Mutations in a minibinder against a Peptoniphilus anti-sigma factor

The binder covered a mostly helical surface of an anti-sigma factor from Peptoniphilus, where nonpolar side chains lay among numerous acidic ones. The binder itself was a helical protein of 74 residues.

Target sequence: MDTLKYQIPNDAKYFSTVRLMLSGILNILNRDIEEIEDLKMAVTETLNICHKLGEDDHIDLVFEIEEAKNIKIYVSEINEEKLDASEDLSLAKTIIDCLVDESHFDGNKFILSKKL

Starting binder sequence: SSEAELELMKDVFISLLKKHLEEAIAGTPEGSAAYIERQGKALRNEPKLEESMQAFISDPENKKLFDAELAKMQ

Structure prediction before any mutation:
Amino acid sequence: MDTLKYQIPNDAKYFSTVRLMLSGILNILNRDIEEIEDLKMAVTETLNICHKLGEDDHIDLVFEIEEAKNIKIYVSEINEEKLDASEDLSLAKTIIDCLVDESHFDGNKFILSKKL
Amino acid sequence: SSEAELELMKDVFISLLKKHLEEAIAGTPEGSAAYIERQGKALRNEPKLEESMQAFISDPENKKLFDAELAKMQ
């Protein structure tokens, strides 16, 4: 189990740094381009949710990697009730659900899971 | 046919997702038309696309968005 922690300001200009980090991680794990782009898109939409809801001035990400099994990405903080109430964000949530194997909330942490 | 209807519905859904994605990445280095087309194609081939589409349109407000996009494409 490897864990990487990353924090950015809640500002869209830094979202590309998360995508670069995720590309690097998934290349180390020898994932193909389709898997990498799927997760990058799912995480991009999650960051957009963080930005639109504006809960904090920073976004915290934790990548938990179980080699040859799964990757879990924890994104905080996202208020589940605010997300569910936002019609604007239903497309973002739909994209995420389409691209990952499982997602759920643990408090204000949103957790994305993908098999490797 | 029902196959043709499903394929049309998927095309409408992808159009909605691409428009949303364009807004989401506007002003970023990735915000090119080529990137959006590539992501749309990737989404079109996702195994969960039909399930996600059906879940999306089961909400009446989302159905309104879907129907509006369908009307634009016809």

Every structure and outcome here reflects a computed view of the interface, and none was measured in a laboratory. Each variant was made from the current lead, initially the starting design, and compared with it. Target residues are marked as such, and all others belong to the binder.

With K48->D installed, the design was predicted to be an inferior binder. K48, in the third helix, had hydrogen-bonded to the backbone of target D97 and V100 and rested against target C98. The variant could not be placed reliably on the target. Aspartate cannot donate those bonds, and its negative charge probably suited this acidic patch poorly.

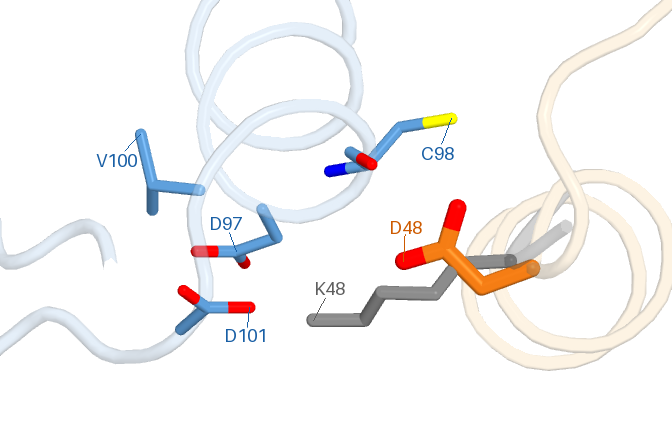
K48->D overlaid on the earlier pose near target D97, C98, V100 and D101, with the old side chain gray, the new one orange and target residues blue. Each close-up shows one of several predicted models, with close polar atoms joined by dashes; the text counts only contacts that most of the models share.

Adding K48->W to the binder was expected to weaken binding. Tryptophan replaced the flexible, charged lysine with a bulky neutral ring system, and no dependable arrangement of the complex emerged.

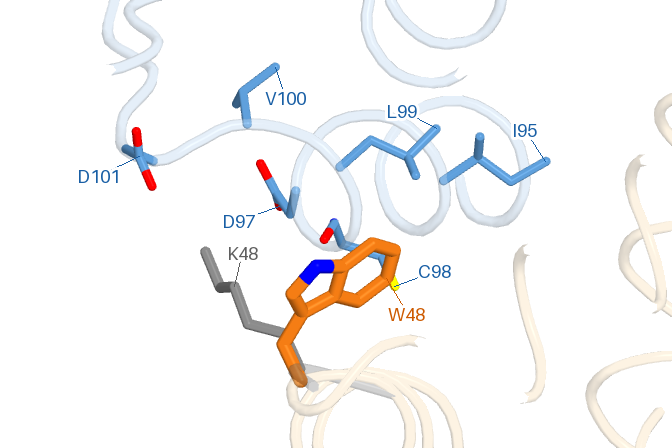
K48->W overlaid on the earlier pose, beside target I95 and D97 through D101.

After K48->Y, the binder showed a loss in predicted affinity, and its position on the target was uncertain. The tyrosine hydroxyl can donate a hydrogen bond, but apparently could not stand in for the lysine's ammonium group.

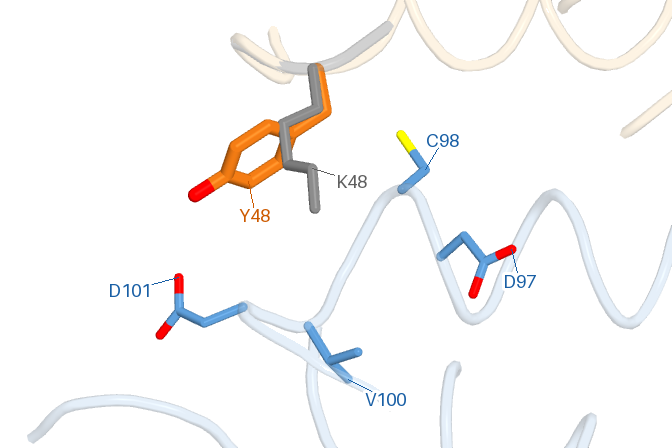
K48->Y overlaid on the earlier pose, beside target D97, C98, V100 and D101.

Where E30->R was made, modelled affinity slipped. E30, in the loop after the first helix, had formed a salt bridge with target R19. Arginine would put two positive charges together, a plausible cause of the loss, although the variant gave no trustworthy structure to confirm it.

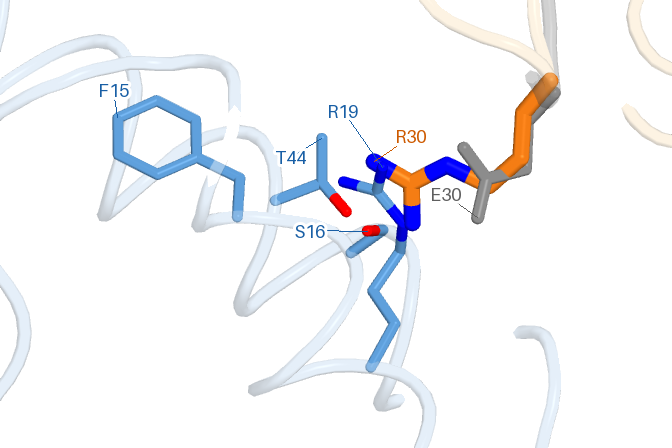
E30->R overlaid on the earlier pose, beside target F15, S16, R19 and T44.

In silico, E46->M left affinity about the same. The loop residue E46 had touched target C98 and L99 while lying near the like charge of target D38. Methionine removed that charge and retained only the contact with target C98, while K48 gained a hydrogen bond to the backbone of target D101. These changes may have offset one another, and the mutation was not kept.

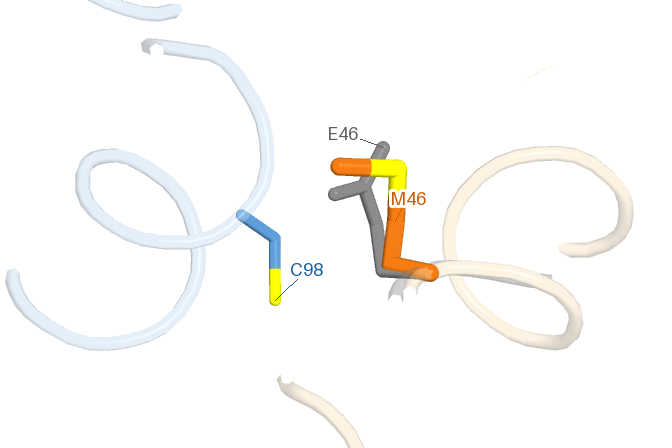
E46->M beside target C98, with the old binder overlaid on the new pose.

Modelling K48->Q suggested poorer binding, with no well-defined complex. Glutamine is flexible and can donate hydrogen bonds, but is shorter than lysine and uncharged. Taken together, the substitutions at this position implied that lysine's reach and positive charge mattered.

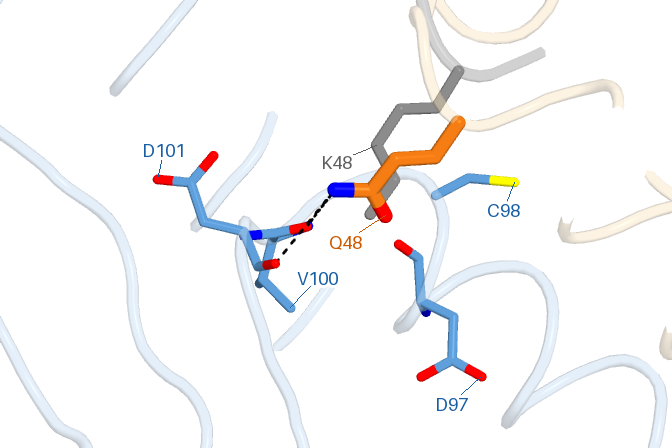
K48->Q with target D97, C98, V100 and D101.

With I25->Y in place, the design was predicted to be a superior binder, and it became the current lead. I25, in the first helix, had only grazed target T44, whereas tyrosine packed against it. The longer side chain probably spanned a gap that isoleucine left open.

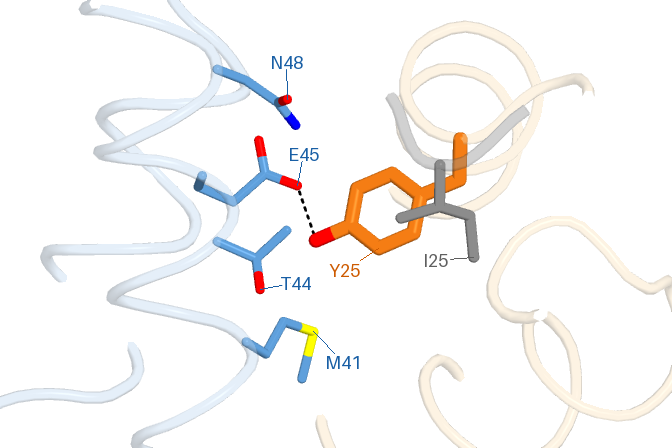
I25->Y with target M41, T44, E45 and N48.

Adding E46->S was expected to tighten binding, and the mutation was carried forward. Serine removed the negative charge near target D38, stayed against target C98 and hydrogen-bonded to its backbone. Because methionine had also removed the charge without benefit, the new bond or the smaller size seemed the likelier explanation. Packing shifted elsewhere too: L17 gained target L91 and T94, Y25 replaced L43 against target M41, and K48 and S52 eased away from target C98.

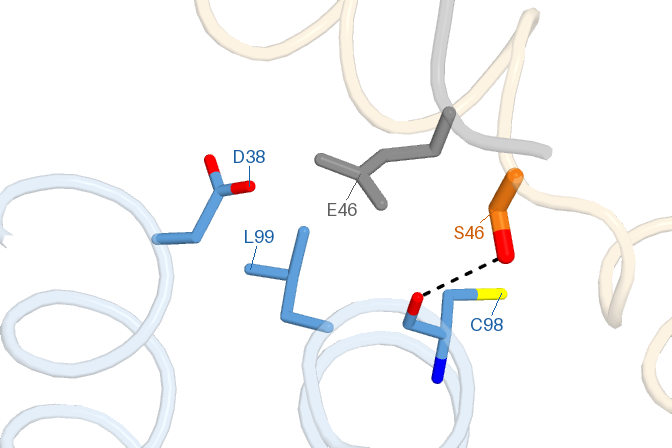
E46->S with target D38, C98 and L99.

After L17->W and E61->N together, the binder showed a large loss in predicted affinity relative to the current lead. L17, in the first helix, had lain against target L91, T94 and I95, but tryptophan kept only the last of these, and H20, L21 and Y25 also lost contacts. In the fourth helix, N61 exchanged a like-charge approach to target E87 for a hydrogen bond. That exchange looked favorable, making tryptophan's bulk the more plausible cause, but neither mutation was tested alone.

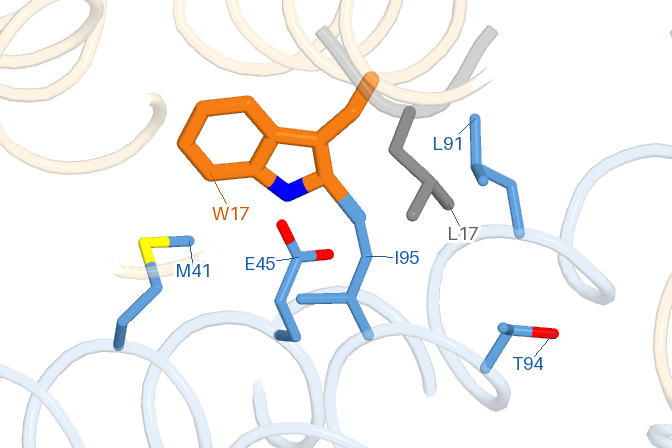
L17->W with target M41, E45, L91, T94 and I95.

Where Y25->F and A42->V were combined, computed affinity fell. In the current lead, Y25 packed against target M41, T44 and E45 and hydrogen-bonded to target E45 and N48. Phenylalanine, lacking the hydroxyl, kept only the packing with target M41 and T44. Position 42, in the second helix, made marginal contact before and after. The lost bonds offered a reasonable explanation, though an effect of valine could not be excluded.

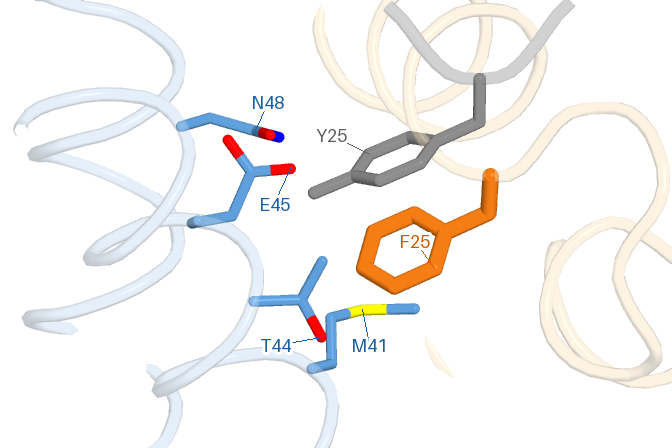
Y25->F with target M41, T44, E45 and N48.

In silico, Y25->G with S52->L lowered affinity sharply. Glycine gave up all of the tyrosine's packing and hydrogen bonds, and it also tends to destabilize helices. In the third helix, L52 settled against target D97 and C98, which serine had scarcely reached. Removing the ring probably outweighed that added contact, although the two effects were not separated.

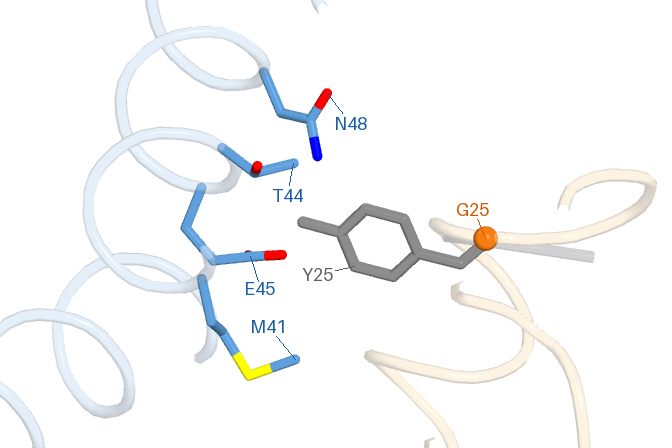
Y25->G with target M41, T44, E45 and N48.

Modelling A24->T with L43->V suggested better binding, and both entered the current lead. T24, in the first helix, brushed target N48, where alanine had made no consistent contact. V43, in the second helix, retained leucine's packing against target C98 and L99 but no longer reached target I95. F13 gained contact with target L91, while L17 and L21 lost some packing. The contacts did not readily explain the improvement or assign it to either mutation.

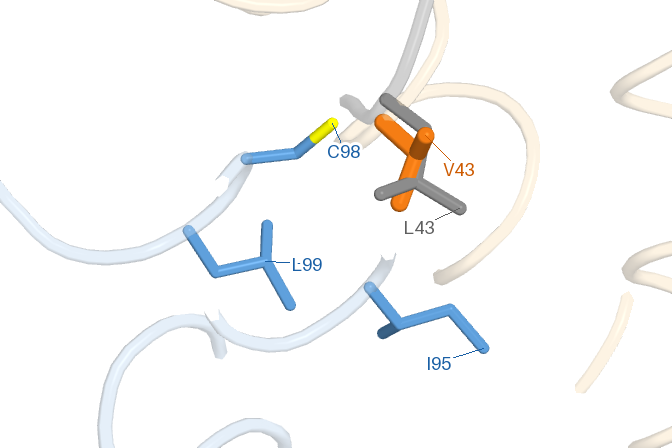
L43->V with target I95, C98 and L99.

With F13->M installed, the design was predicted to be a stronger binder and became the current lead. F13, in the first helix, had packed against target L91 and T94, which methionine touched only lightly. However, L17 regained its contacts with both, and H20 formed a hydrogen bond to target D88, while N62 lost one to target S90. A flexible side chain in place of the ring may have let the first helix seat better.

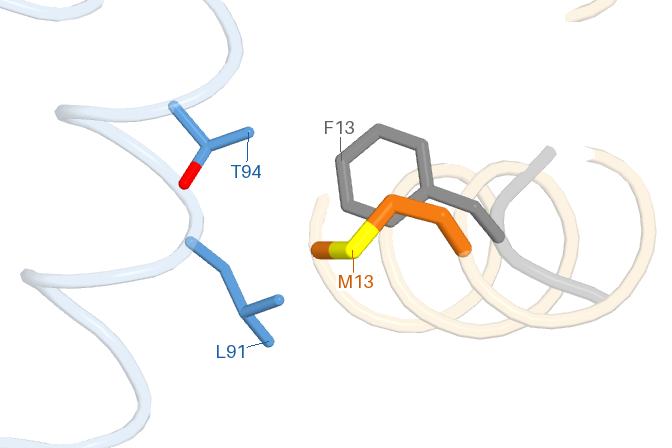
F13->M with target L91 and T94.

Introducing M13->H was expected to make binding weaker. Histidine packed against target T94 more fully than methionine had, while H20 lost its bond to target D88 and N62 recovered its bond to target S90. As with phenylalanine, a ring here seemed less suitable despite making more direct contact.

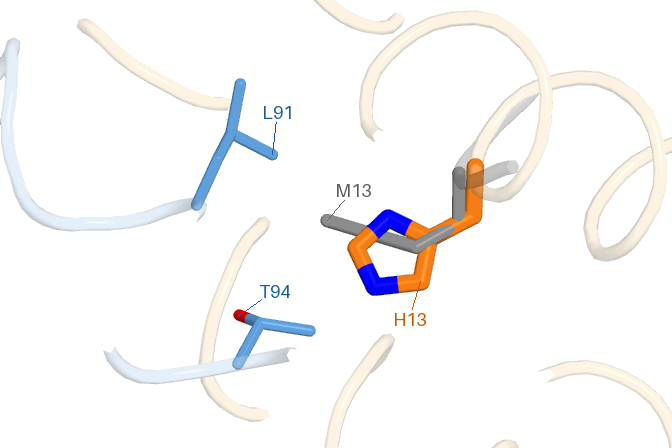
M13->H with target L91 and T94.

After L17->F, predicted affinity dropped below that of the current lead. Phenylalanine met target L91, T94 and I95 just as leucine had, so its contacts alone did not account for the loss. Along with the earlier tryptophan variant, the result suggested that this site fitted leucine better than a larger aromatic group.

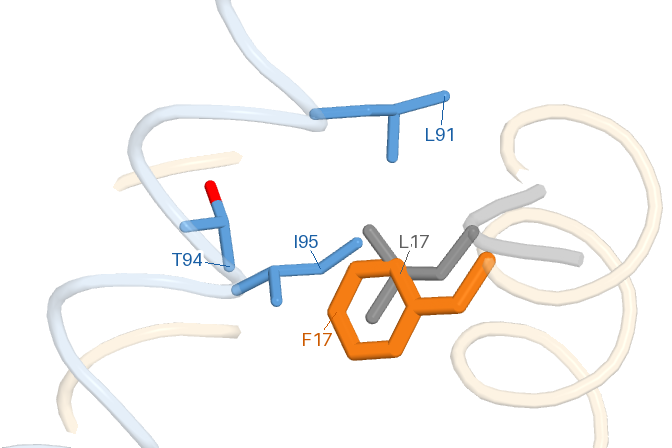
L17->F with target L91, T94 and I95.

Where L49->E was made, modelled affinity declined. L49, in the third helix, had rested on target C98, but glutamate hardly reached it, and Y25 lost its packing against target M41. Trading a nonpolar contact for a negative charge near an acidic surface was probably unfavorable.

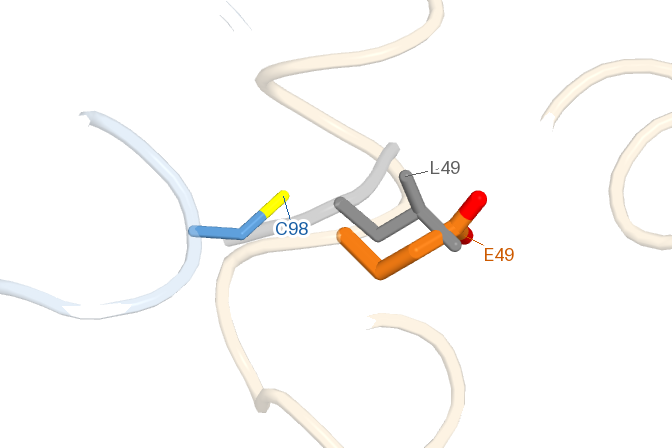
L49->E with target C98.

In silico, R38->P reduced affinity for the target. From the second helix, R38 had formed salt bridges with target E34 and D38, hydrogen-bonded to the backbone of target E34 and lain against target E37. Proline made no lasting contact and may also have distorted the helix.

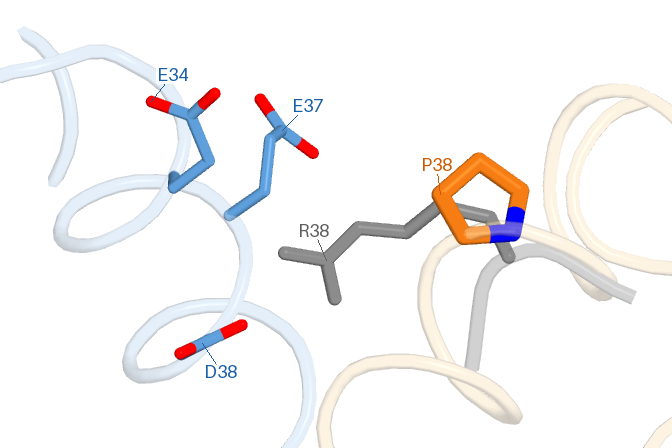
R38->P with target E34, E37 and D38.

Modelling S52->K suggested essentially unchanged binding, and serine was retained. Lysine packed against target D97 and C98, but K48 lost its packing against target D97, so one contact may simply have replaced another. H20 again lost its bond to target D88, as in each variant since M13->H, which argued against that change alone explaining the earlier losses.

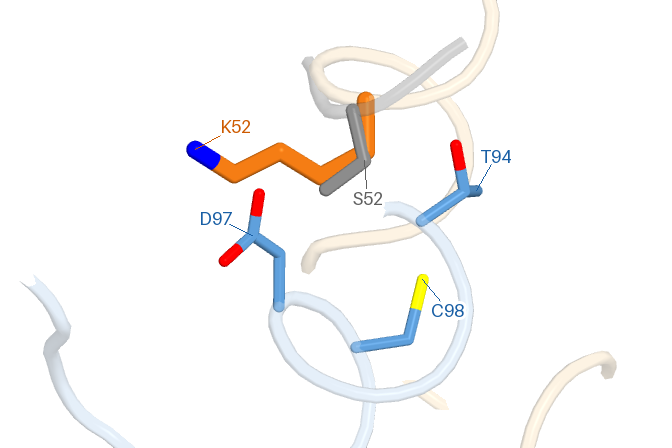
S52->K with target T94, D97 and C98.

With S52->P installed, the design was predicted to be a poorer binder. Proline touched target D97 and C98, as lysine had, but L17 lost contact with target T94 and D59 came near the like charge of target E87. Strain in the third helix was a plausible cause, since proline lacks the backbone hydrogen bond donor that a helix uses.

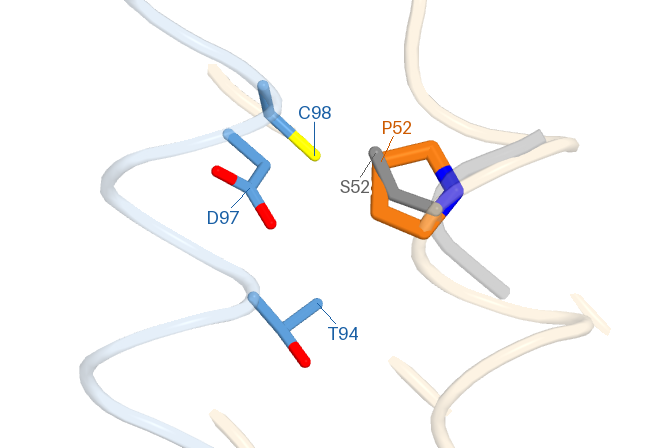
S52->P with target T94, D97 and C98.

The best design overall carried F13->M, A24->T, I25->Y, L43->V and E46->S. It was predicted to bind far better than the starting design, and its interface was modelled with confidence.

Final binder sequence: SSEAELELMKDVMISLLKKHLEETYAGTPEGSAAYIERQGKAVRNSPKLEESMQAFISDPENKKLFDAELAKMQ

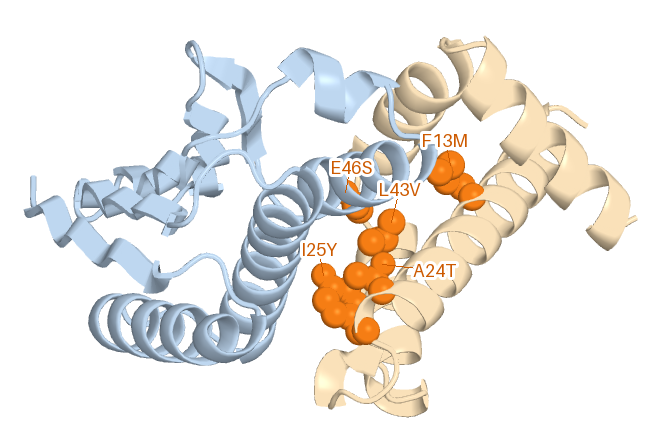
The final complex, with the target pale blue, the binder pale orange and the side chains that differ from the start shown as orange spheres.

The predictions favored a binder that covered the target's nonpolar residues with side chains of fitting size. These included leucine at 17 against target L91, T94 and I95, leucine at 49 against target C98, and tyrosine at 25, whose ring covered target M41 and T44 while its hydroxyl could bond to target E45. Methionine was preferred to a ring at 13, and valine at 43 was favored in combination with threonine at 24. Around this core, the predictions favored matched polar groups: lysine at 48 and serine at 46 for the exposed backbone of target D97 through D101, arginine at 38 for target E34 and D38, and glutamate at 30 for target R19. They argued against replacing K48, reversing the charge at 30, placing an acid at 49 or putting proline at 38 or 52. Aromatic bulk at 17 was also disfavored, as, on the evidence of paired mutations, was giving up the tyrosine at 25.